User: The target is acylphosphatase from Alphaproteobacteria: MPETAIHVYIEGRVQGVWFRGWTQKQAVKLGLSGWVRNLSDGRVEAVFAGEPAKVDTMLSLCRKGPPLARVDNITTSETDAPAGAGFETRPTT

The starting binder is a nanobody: QVQLQESGGGLVQAGGSLRLSCAASGSIFRIDSMGWYRQAPGKEREFVATIRSSGKTDYADSVKGRFTISRDNAKNTVYLQMNSLKPEDTAVYYCAVTATLPGTEDDEYLYWGQGTQVTVSS

The two are predicted to dock like this:
């Protein structure tokens, strides 16, 4: 099956609210690969790769985010699928 | 390793007030965000309010102007002052906290309380 990879920036009150852990949990449930991290400017950054319908579902989930988050904006772009399987959390940069 | 204990729920007449409390205890390195959700019978759990360690707050539109969230960082406790209560505020109220544990300071985790019932009679 063709796969897609979508890079995202997530803005709002999205750090200190379990965003990375929540994202990894949802992505694993959907069978997606990729990664998520905090950025020092206050944003969350991620790449979701996998079946297009599953990536779309993940993006819809991110618009709400985990319970204590407030998501104000999500910027998306197409990207190359990351190497490796699974979904990881990465250190803040 | 983090336990949350809510208190302060109960039965109150419409127009009345209640104050909820939630104390976090256990092995905690840092508490980041604290907040409240509620769930009425047959409905999905919905956001009520959050407060960050900085003191910044966010509220659901349905409670703005009536509810006030605050926190006491020395006691690891979050409060929800609920004024001008309406029957539609009837729900189980859940405390939620994001915290990091010793040895895992790079990652926070989300913890939930058991819930406290608020019933507003007309």

Where do they meet?

Advisor: Mostly at two target loops, Gly16 to Trp18 and Pro67 to Leu68, which offer exposed backbone and hydrophobic surface. The target's Arg13, Arg20 and Arg70 add positive charge nearby. Numbering is sequential along each chain, rather than by an antibody scheme. Every structure and outcome here is a computed prediction, not a laboratory measurement.

User: The backbone of binder Asp106, in CDR3, hydrogen-bonds to target Arg20. Does Asp106His strengthen the binder's hold?

Advisor: No, predicted binding gets weaker, so the starting design stays. The variant has no reliable pose, leaving the cause unclear.

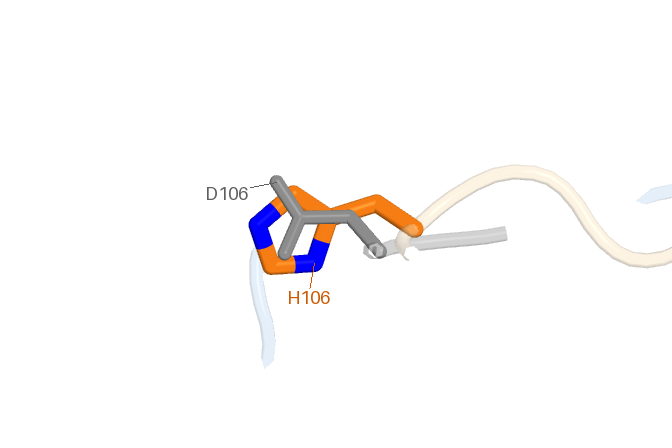
Asp106His laid onto the earlier pose, with the old side chain gray and the new one orange; target residues, otherwise blue, are too distant to appear. These views use one predicted model apiece and draw its polar contacts as dashes; the text follows the consensus of the predictions, so the two can differ.

User: Binder Leu110, in CDR3, rests against target Trp18, Pro67 and Leu68. True or false: Leu110Phe makes a weaker binder.

Advisor: False, it is predicted to be stronger and becomes the best design so far. Phenylalanine touches the same three residues, and its larger ring probably fills this hydrophobic patch better. Binder Ser33 gains a backbone hydrogen bond with target Gly16, while binder Thr98 and Glu108 each lose a bond to that loop.

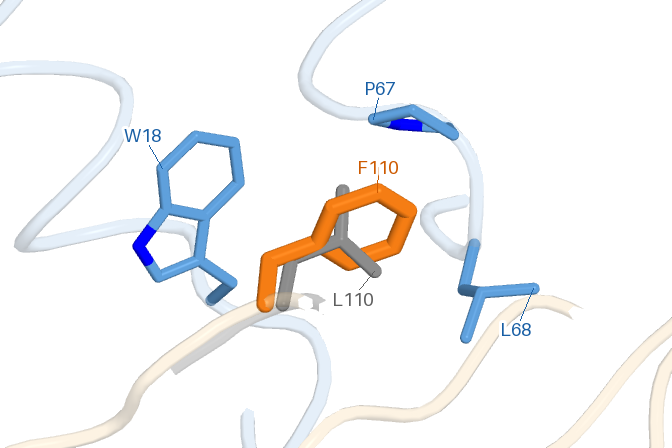
Leu110Phe beside target Trp18, Pro67 and Leu68.

User: Phe110 now covers that patch, while binder Val97, also in CDR3, grazes target Leu68. Does Val97Arg with Phe110Tyr enhance binding?

Advisor: No, it greatly reduces predicted binding, and no dependable pose emerges. A charge or a hydroxyl may be costly near hydrophobic surface, but either replacement could be responsible.

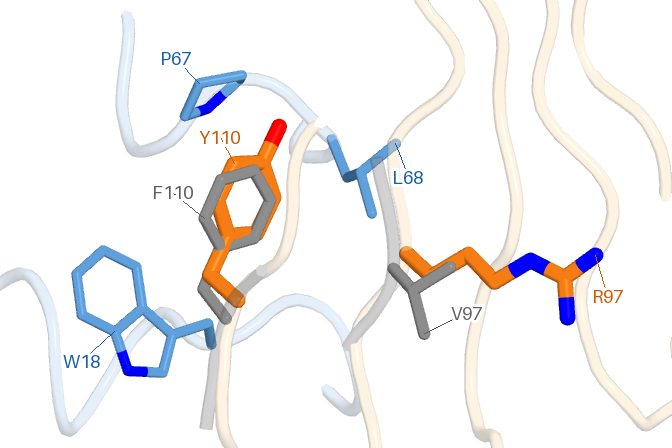
Phe110Tyr and Val97Arg with target Trp18, Pro67 and Leu68.

User: Binder Gly35, in CDR1, only brushes target Leu68. Is complex formation favoured or disfavoured by Gly35Met?

Advisor: Strongly disfavoured in the prediction, with no settled pose. There may be no room here for a long side chain.

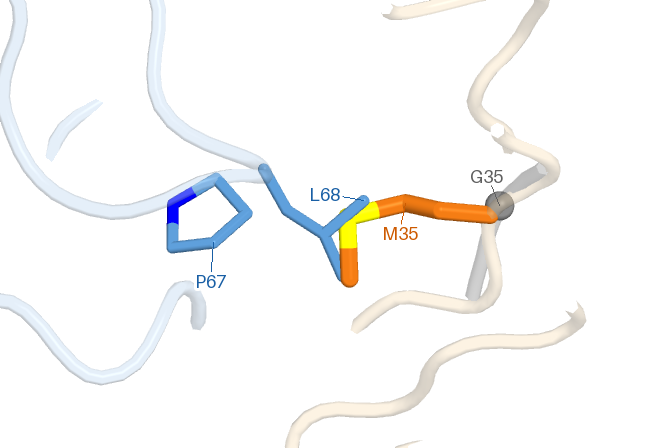
Gly35Met laid onto the earlier pose, near target Pro67 and Leu68.

User: Like Gly35 at Leu68, binder Tyr109 in CDR3 makes only glancing contact, with target Trp18. Should I worry about Gly35Lys with Tyr109His?

Advisor: Yes, binding is predicted to worsen sharply, and the pose is uncertain. Lysine may crowd position 35, as suspected for methionine, though this variant does not separate the replacements.

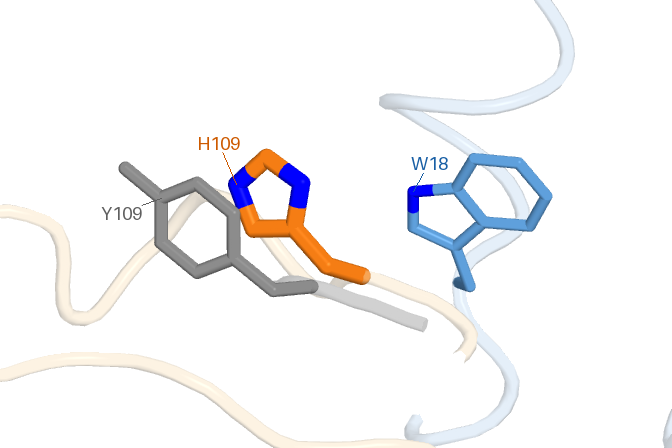
Tyr109His laid onto the earlier pose, beside target Trp18.

User: Binder Glu108, in CDR3, lies against target Gly16 and Trp18, hydrogen-bonds to their backbone and forms a salt bridge with Arg20. Does Glu108Phe do anything to binding?

Advisor: Yes, it greatly weakens predicted binding, leaving no trustworthy pose. A phenyl ring can supply neither those hydrogen bonds nor the negative charge, which likely explains the loss.

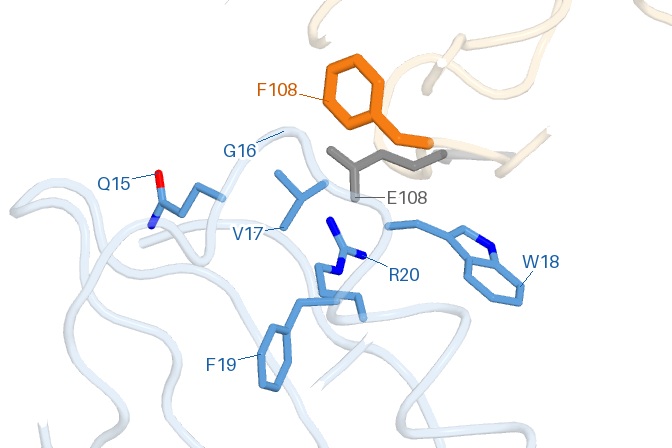
Glu108Phe with target Gly16, Trp18, Arg20 and their neighbours.

User: Binder Ala96, in CDR3, sits against target Leu68. Does Ala96Ile strengthen the hold?

Advisor: No, modelled binding gets weaker. Isoleucine still touches Leu68, but binder Ser33 and Phe110 no longer do. The extra bulk seems to displace its neighbours, even though binder Thr98 and Glu108 regain hydrogen bonds to the target backbone.

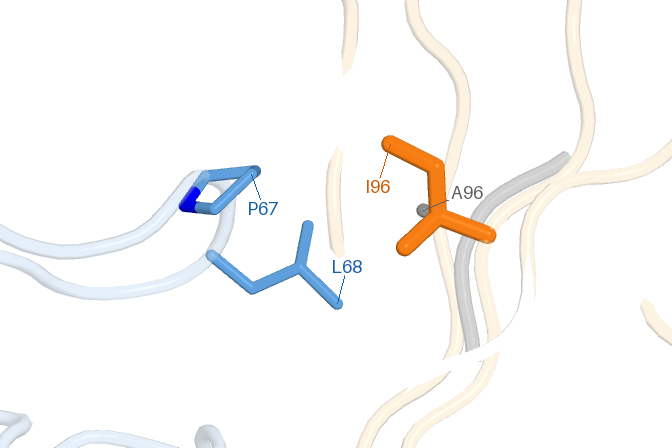
Ala96Ile beside target Pro67 and Leu68.

User: Binder Asp32, in CDR1, touches target Gly16, and Val97 skims Leu68. In CDR2, Arg52 and Asp58 touch target Arg13, with Asp58 forming salt bridges to it and Arg70. True or false: combining Asp32Leu, Arg52Tyr, Asp58Glu and Val97Leu weakens binding.

Advisor: True, it is predicted to be weaker. Tyr52 adds contact with target Val17 and a hydrogen bond to Leu68's backbone, and Glu58 keeps the salt bridges. However, binder Lys56 approaches the similarly charged target Arg13, and binder Ser33 loses its backbone-to-backbone bond with Gly16 and its Leu68 contact. These shifts may outweigh the gains.

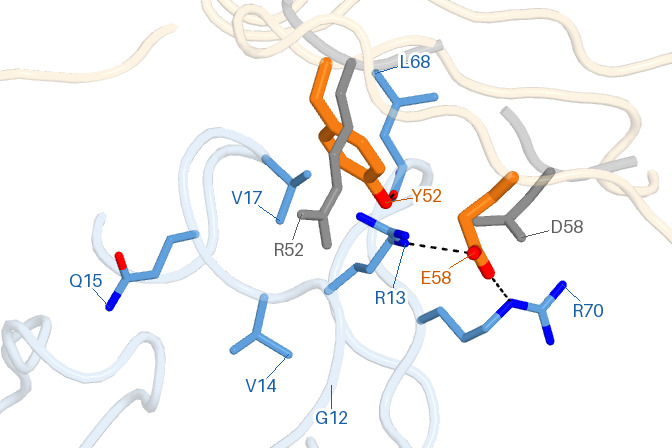
Arg52Tyr and Asp58Glu with target residues including Arg13, Val17, Leu68 and Arg70.

User: Binder Thr98, in CDR3, lies along target Gly16, Val17 and Trp18. Binder Gly35 still brushes Leu68, Arg52 meets Arg13 and Phe110 covers the hydrophobic patch. Do Gly35Ser, Arg52Asn, Thr98Ala and Phe110Gln together enhance binding?

Advisor: No, predicted binding falls steeply, with no reliable pose. Losing the ring and shortening residue 98 plausibly strips away central packing, although no replacement is isolated.

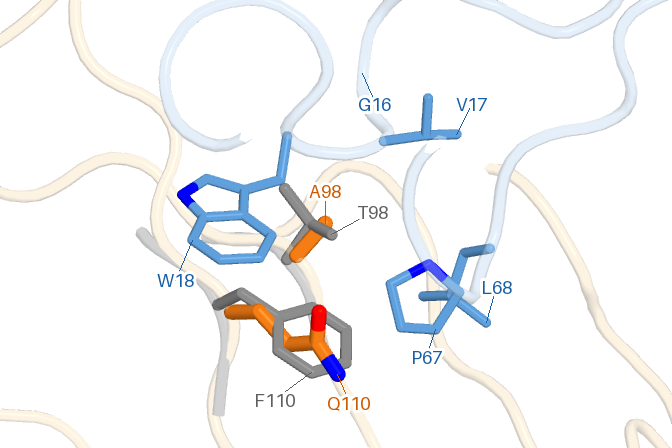
Phe110Gln and Thr98Ala laid onto the earlier pose, with target Gly16 to Trp18, Pro67 and Leu68.

User: With Thr98 against that Gly16 to Trp18 loop, is complex formation favoured or disfavoured by Thr98Gln alone?

Advisor: Strongly disfavoured, according to the prediction, and the binder cannot be placed with confidence. Glutamine may be too long and polar for this spot.

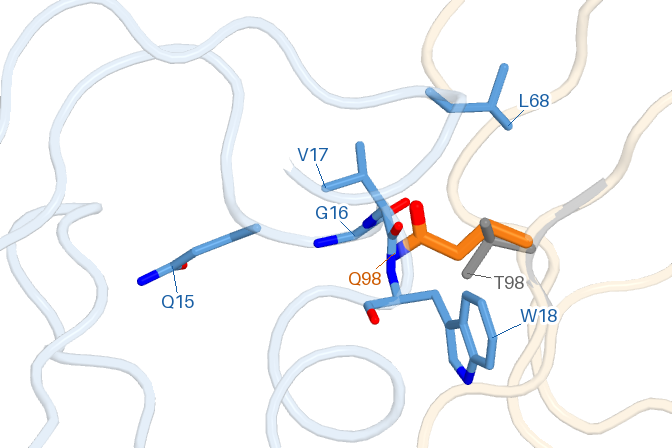
Thr98Gln laid onto the earlier pose, near target Gly16, Val17, Trp18 and Leu68.

User: Binder Ser33, in CDR1, hydrogen-bonds to target Gly16 and touches Leu68. Binder Glu108 pairs with Arg20, Tyr109 grazes Trp18 and Phe110 covers the patch. Should I worry about combining Ser33Ile, Glu108Asp, Tyr109Asp and Phe110Asp?

Advisor: Yes, binding is predicted to be far worse, with no dependable pose. A charge on the hydrophobic patch, shorter reach at 108 and the lost serine hydroxyl could all contribute.

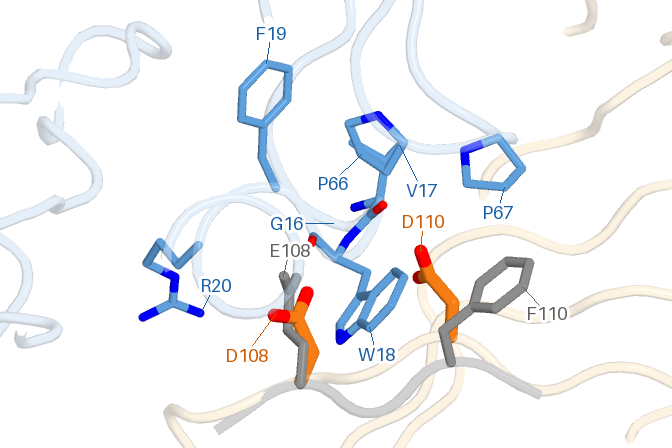
Glu108Asp and Phe110Asp laid onto the earlier pose, near target Gly16, Trp18, Arg20 and Pro67.

User: Binder Asp32 and Thr98 both touch target Gly16, and Thr98 also meets Val17 and Trp18. Does Asp32Asn with Thr98Val do anything?

Advisor: Yes, it greatly strengthens predicted binding and becomes the best design so far. Asn32 stays on Gly16, Val98 keeps Val17 and Trp18, and binder Thr50 gains contact with target Arg13. Valine has threonine's shape with a methyl for the hydroxyl, which may suit its hydrophobic neighbours. Removing the charge at 32 could matter too.

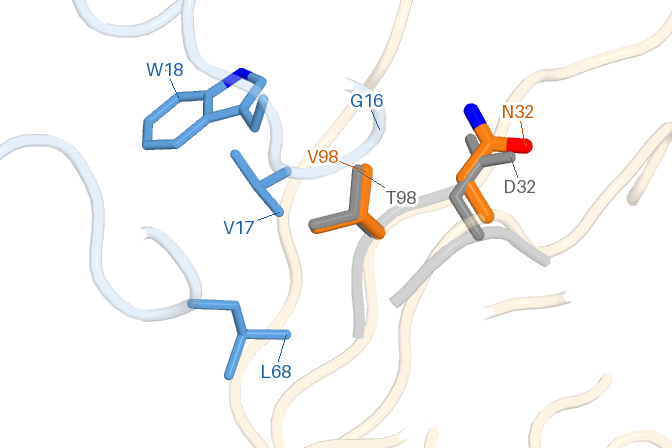
Thr98Val and Asp32Asn with target Gly16, Val17, Trp18 and Leu68.

User: In this design, binder Phe110 still contacts target Trp18, Pro67 and Leu68. Does the reversal Phe110Leu strengthen the hold?

Advisor: No, predicted binding gets much weaker. Leucine keeps Trp18 and Pro67 but here loses Leu68, supporting the idea that the ring spans the patch better.

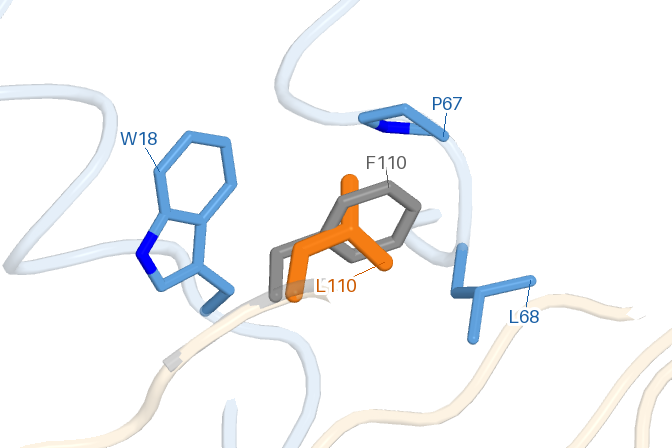
Phe110Leu beside target Trp18, Pro67 and Leu68.

User: Binder Asp58 leans on target Arg13 and forms salt bridges with it and Arg70. True or false: Asp58Glu alone makes a weaker binder.

Advisor: False; predicted binding barely shifts, so Asp58 stays. Glutamate keeps the bridges and adds packing against Arg70, suggesting that charge matters more than length here.

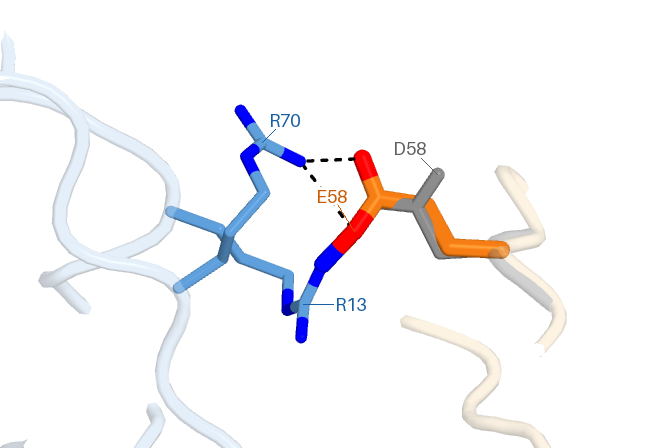
Asp58Glu with target Arg13 and Arg70.

User: Binder Ser54 and Lys56, in CDR2, have no consistent target contact. Does Ser54Gly with Lys56Arg enhance binding?

Advisor: No, it greatly reduces predicted binding. Neither new residue engages the target, and binder Asp106 loses its backbone hydrogen bond to target Arg20. The contacts do not explain so large a drop.

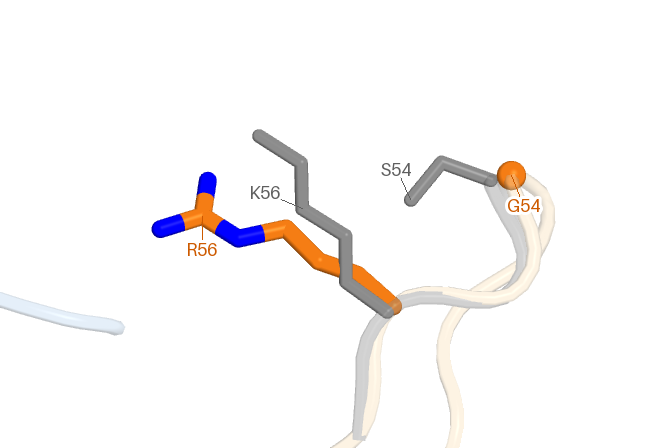
Ser54Gly and Lys56Arg, with no target residue near enough to draw.

User: Binder Arg52 touches target Arg13 and Tyr109 skims Trp18, while Lys56 and CDR1's Phe29 make no lasting contact. Is complex formation favoured or disfavoured by Phe29Lys, Arg52Asp, Lys56Arg and Tyr109His together?

Advisor: Favoured in the prediction, making this the best design so far. Asp52 only grazes Arg13, His109 skims Trp18, and Lys29 and Arg56 remain unengaged. Binder Asp58 gains packing against target Arg70. Swapping positive for negative charge near the target's arginines plausibly helps, but no single replacement can take the credit.

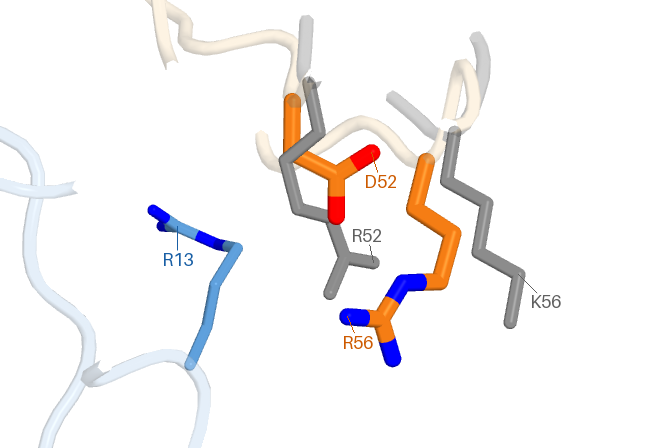
Arg52Asp and Lys56Arg with target Arg13.

User: Binder Asp106 now has a backbone hydrogen bond and salt bridge to target Arg20, plus a hydrogen bond to Thr92. Should I worry about Asp106Pro?

Advisor: No, predicted binding is about the same, and Asp106 stays. Proline loses those contacts, but binder Asp107 picks up a salt bridge with Arg20 and Asp52 settles against target Arg13, perhaps compensating.

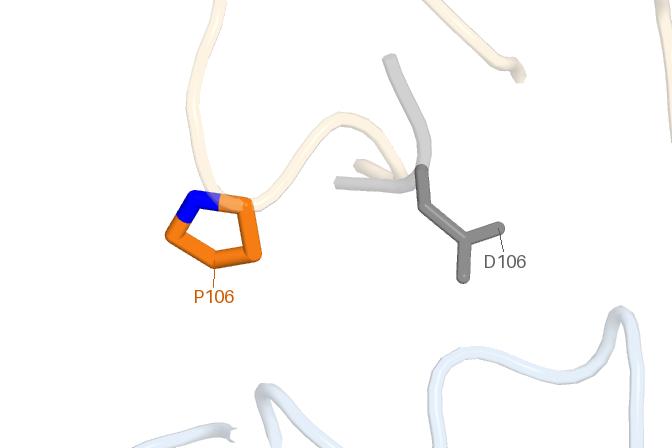
Asp106Pro with the old binder laid onto the new pose and no target residue near enough to draw.

User: Which design is best overall?

Advisor: The one carrying Phe29Lys, Asp32Asn, Arg52Asp, Lys56Arg, Thr98Val, Tyr109His and Leu110Phe. It is predicted to bind far better than the start, with a confidently modelled interface.

Its sequence is: QVQLQESGGGLVQAGGSLRLSCAASGSIKRINSMGWYRQAPGKEREFVATIDSSGRTDYADSVKGRFTISRDNAKNTVYLQMNSLKPEDTAVYYCAVVATLPGTEDDEHFYWGQGTQVTVSS

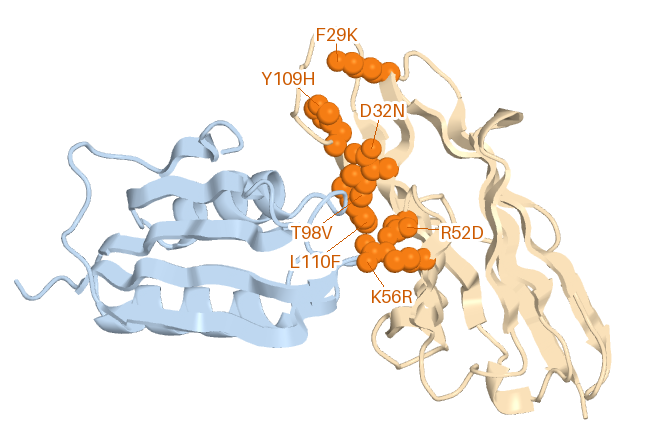
The final complex, with the target pale blue, the binder pale orange and side chains that differ from the start as orange spheres.

User: What does this target want from a binder?

Advisor: The predictions favour closely fitted hydrophobic packing: binder Phe110 across target Trp18, Pro67 and Leu68, a small Ala96 against Leu68, and the unvaried framework residues Tyr37 and Trp112 on Pro67. Along the target's Gly16 to Trp18 loop, they favour Asn32 and Val98 as a pair, with Ser33 and Glu108 hydrogen-bonding to its backbone.

Acidic binder residues suit the target's arginines: Glu108 for Arg20, and either aspartate or glutamate at 58 for Arg13 and Arg70. Asp106's contacts appear replaceable, though histidine there fares worse.

The predictions argue against long side chains at 35, extra bulk at 96, glutamine at 98, phenylalanine in place of Glu108, and giving up the phenylalanine at 110.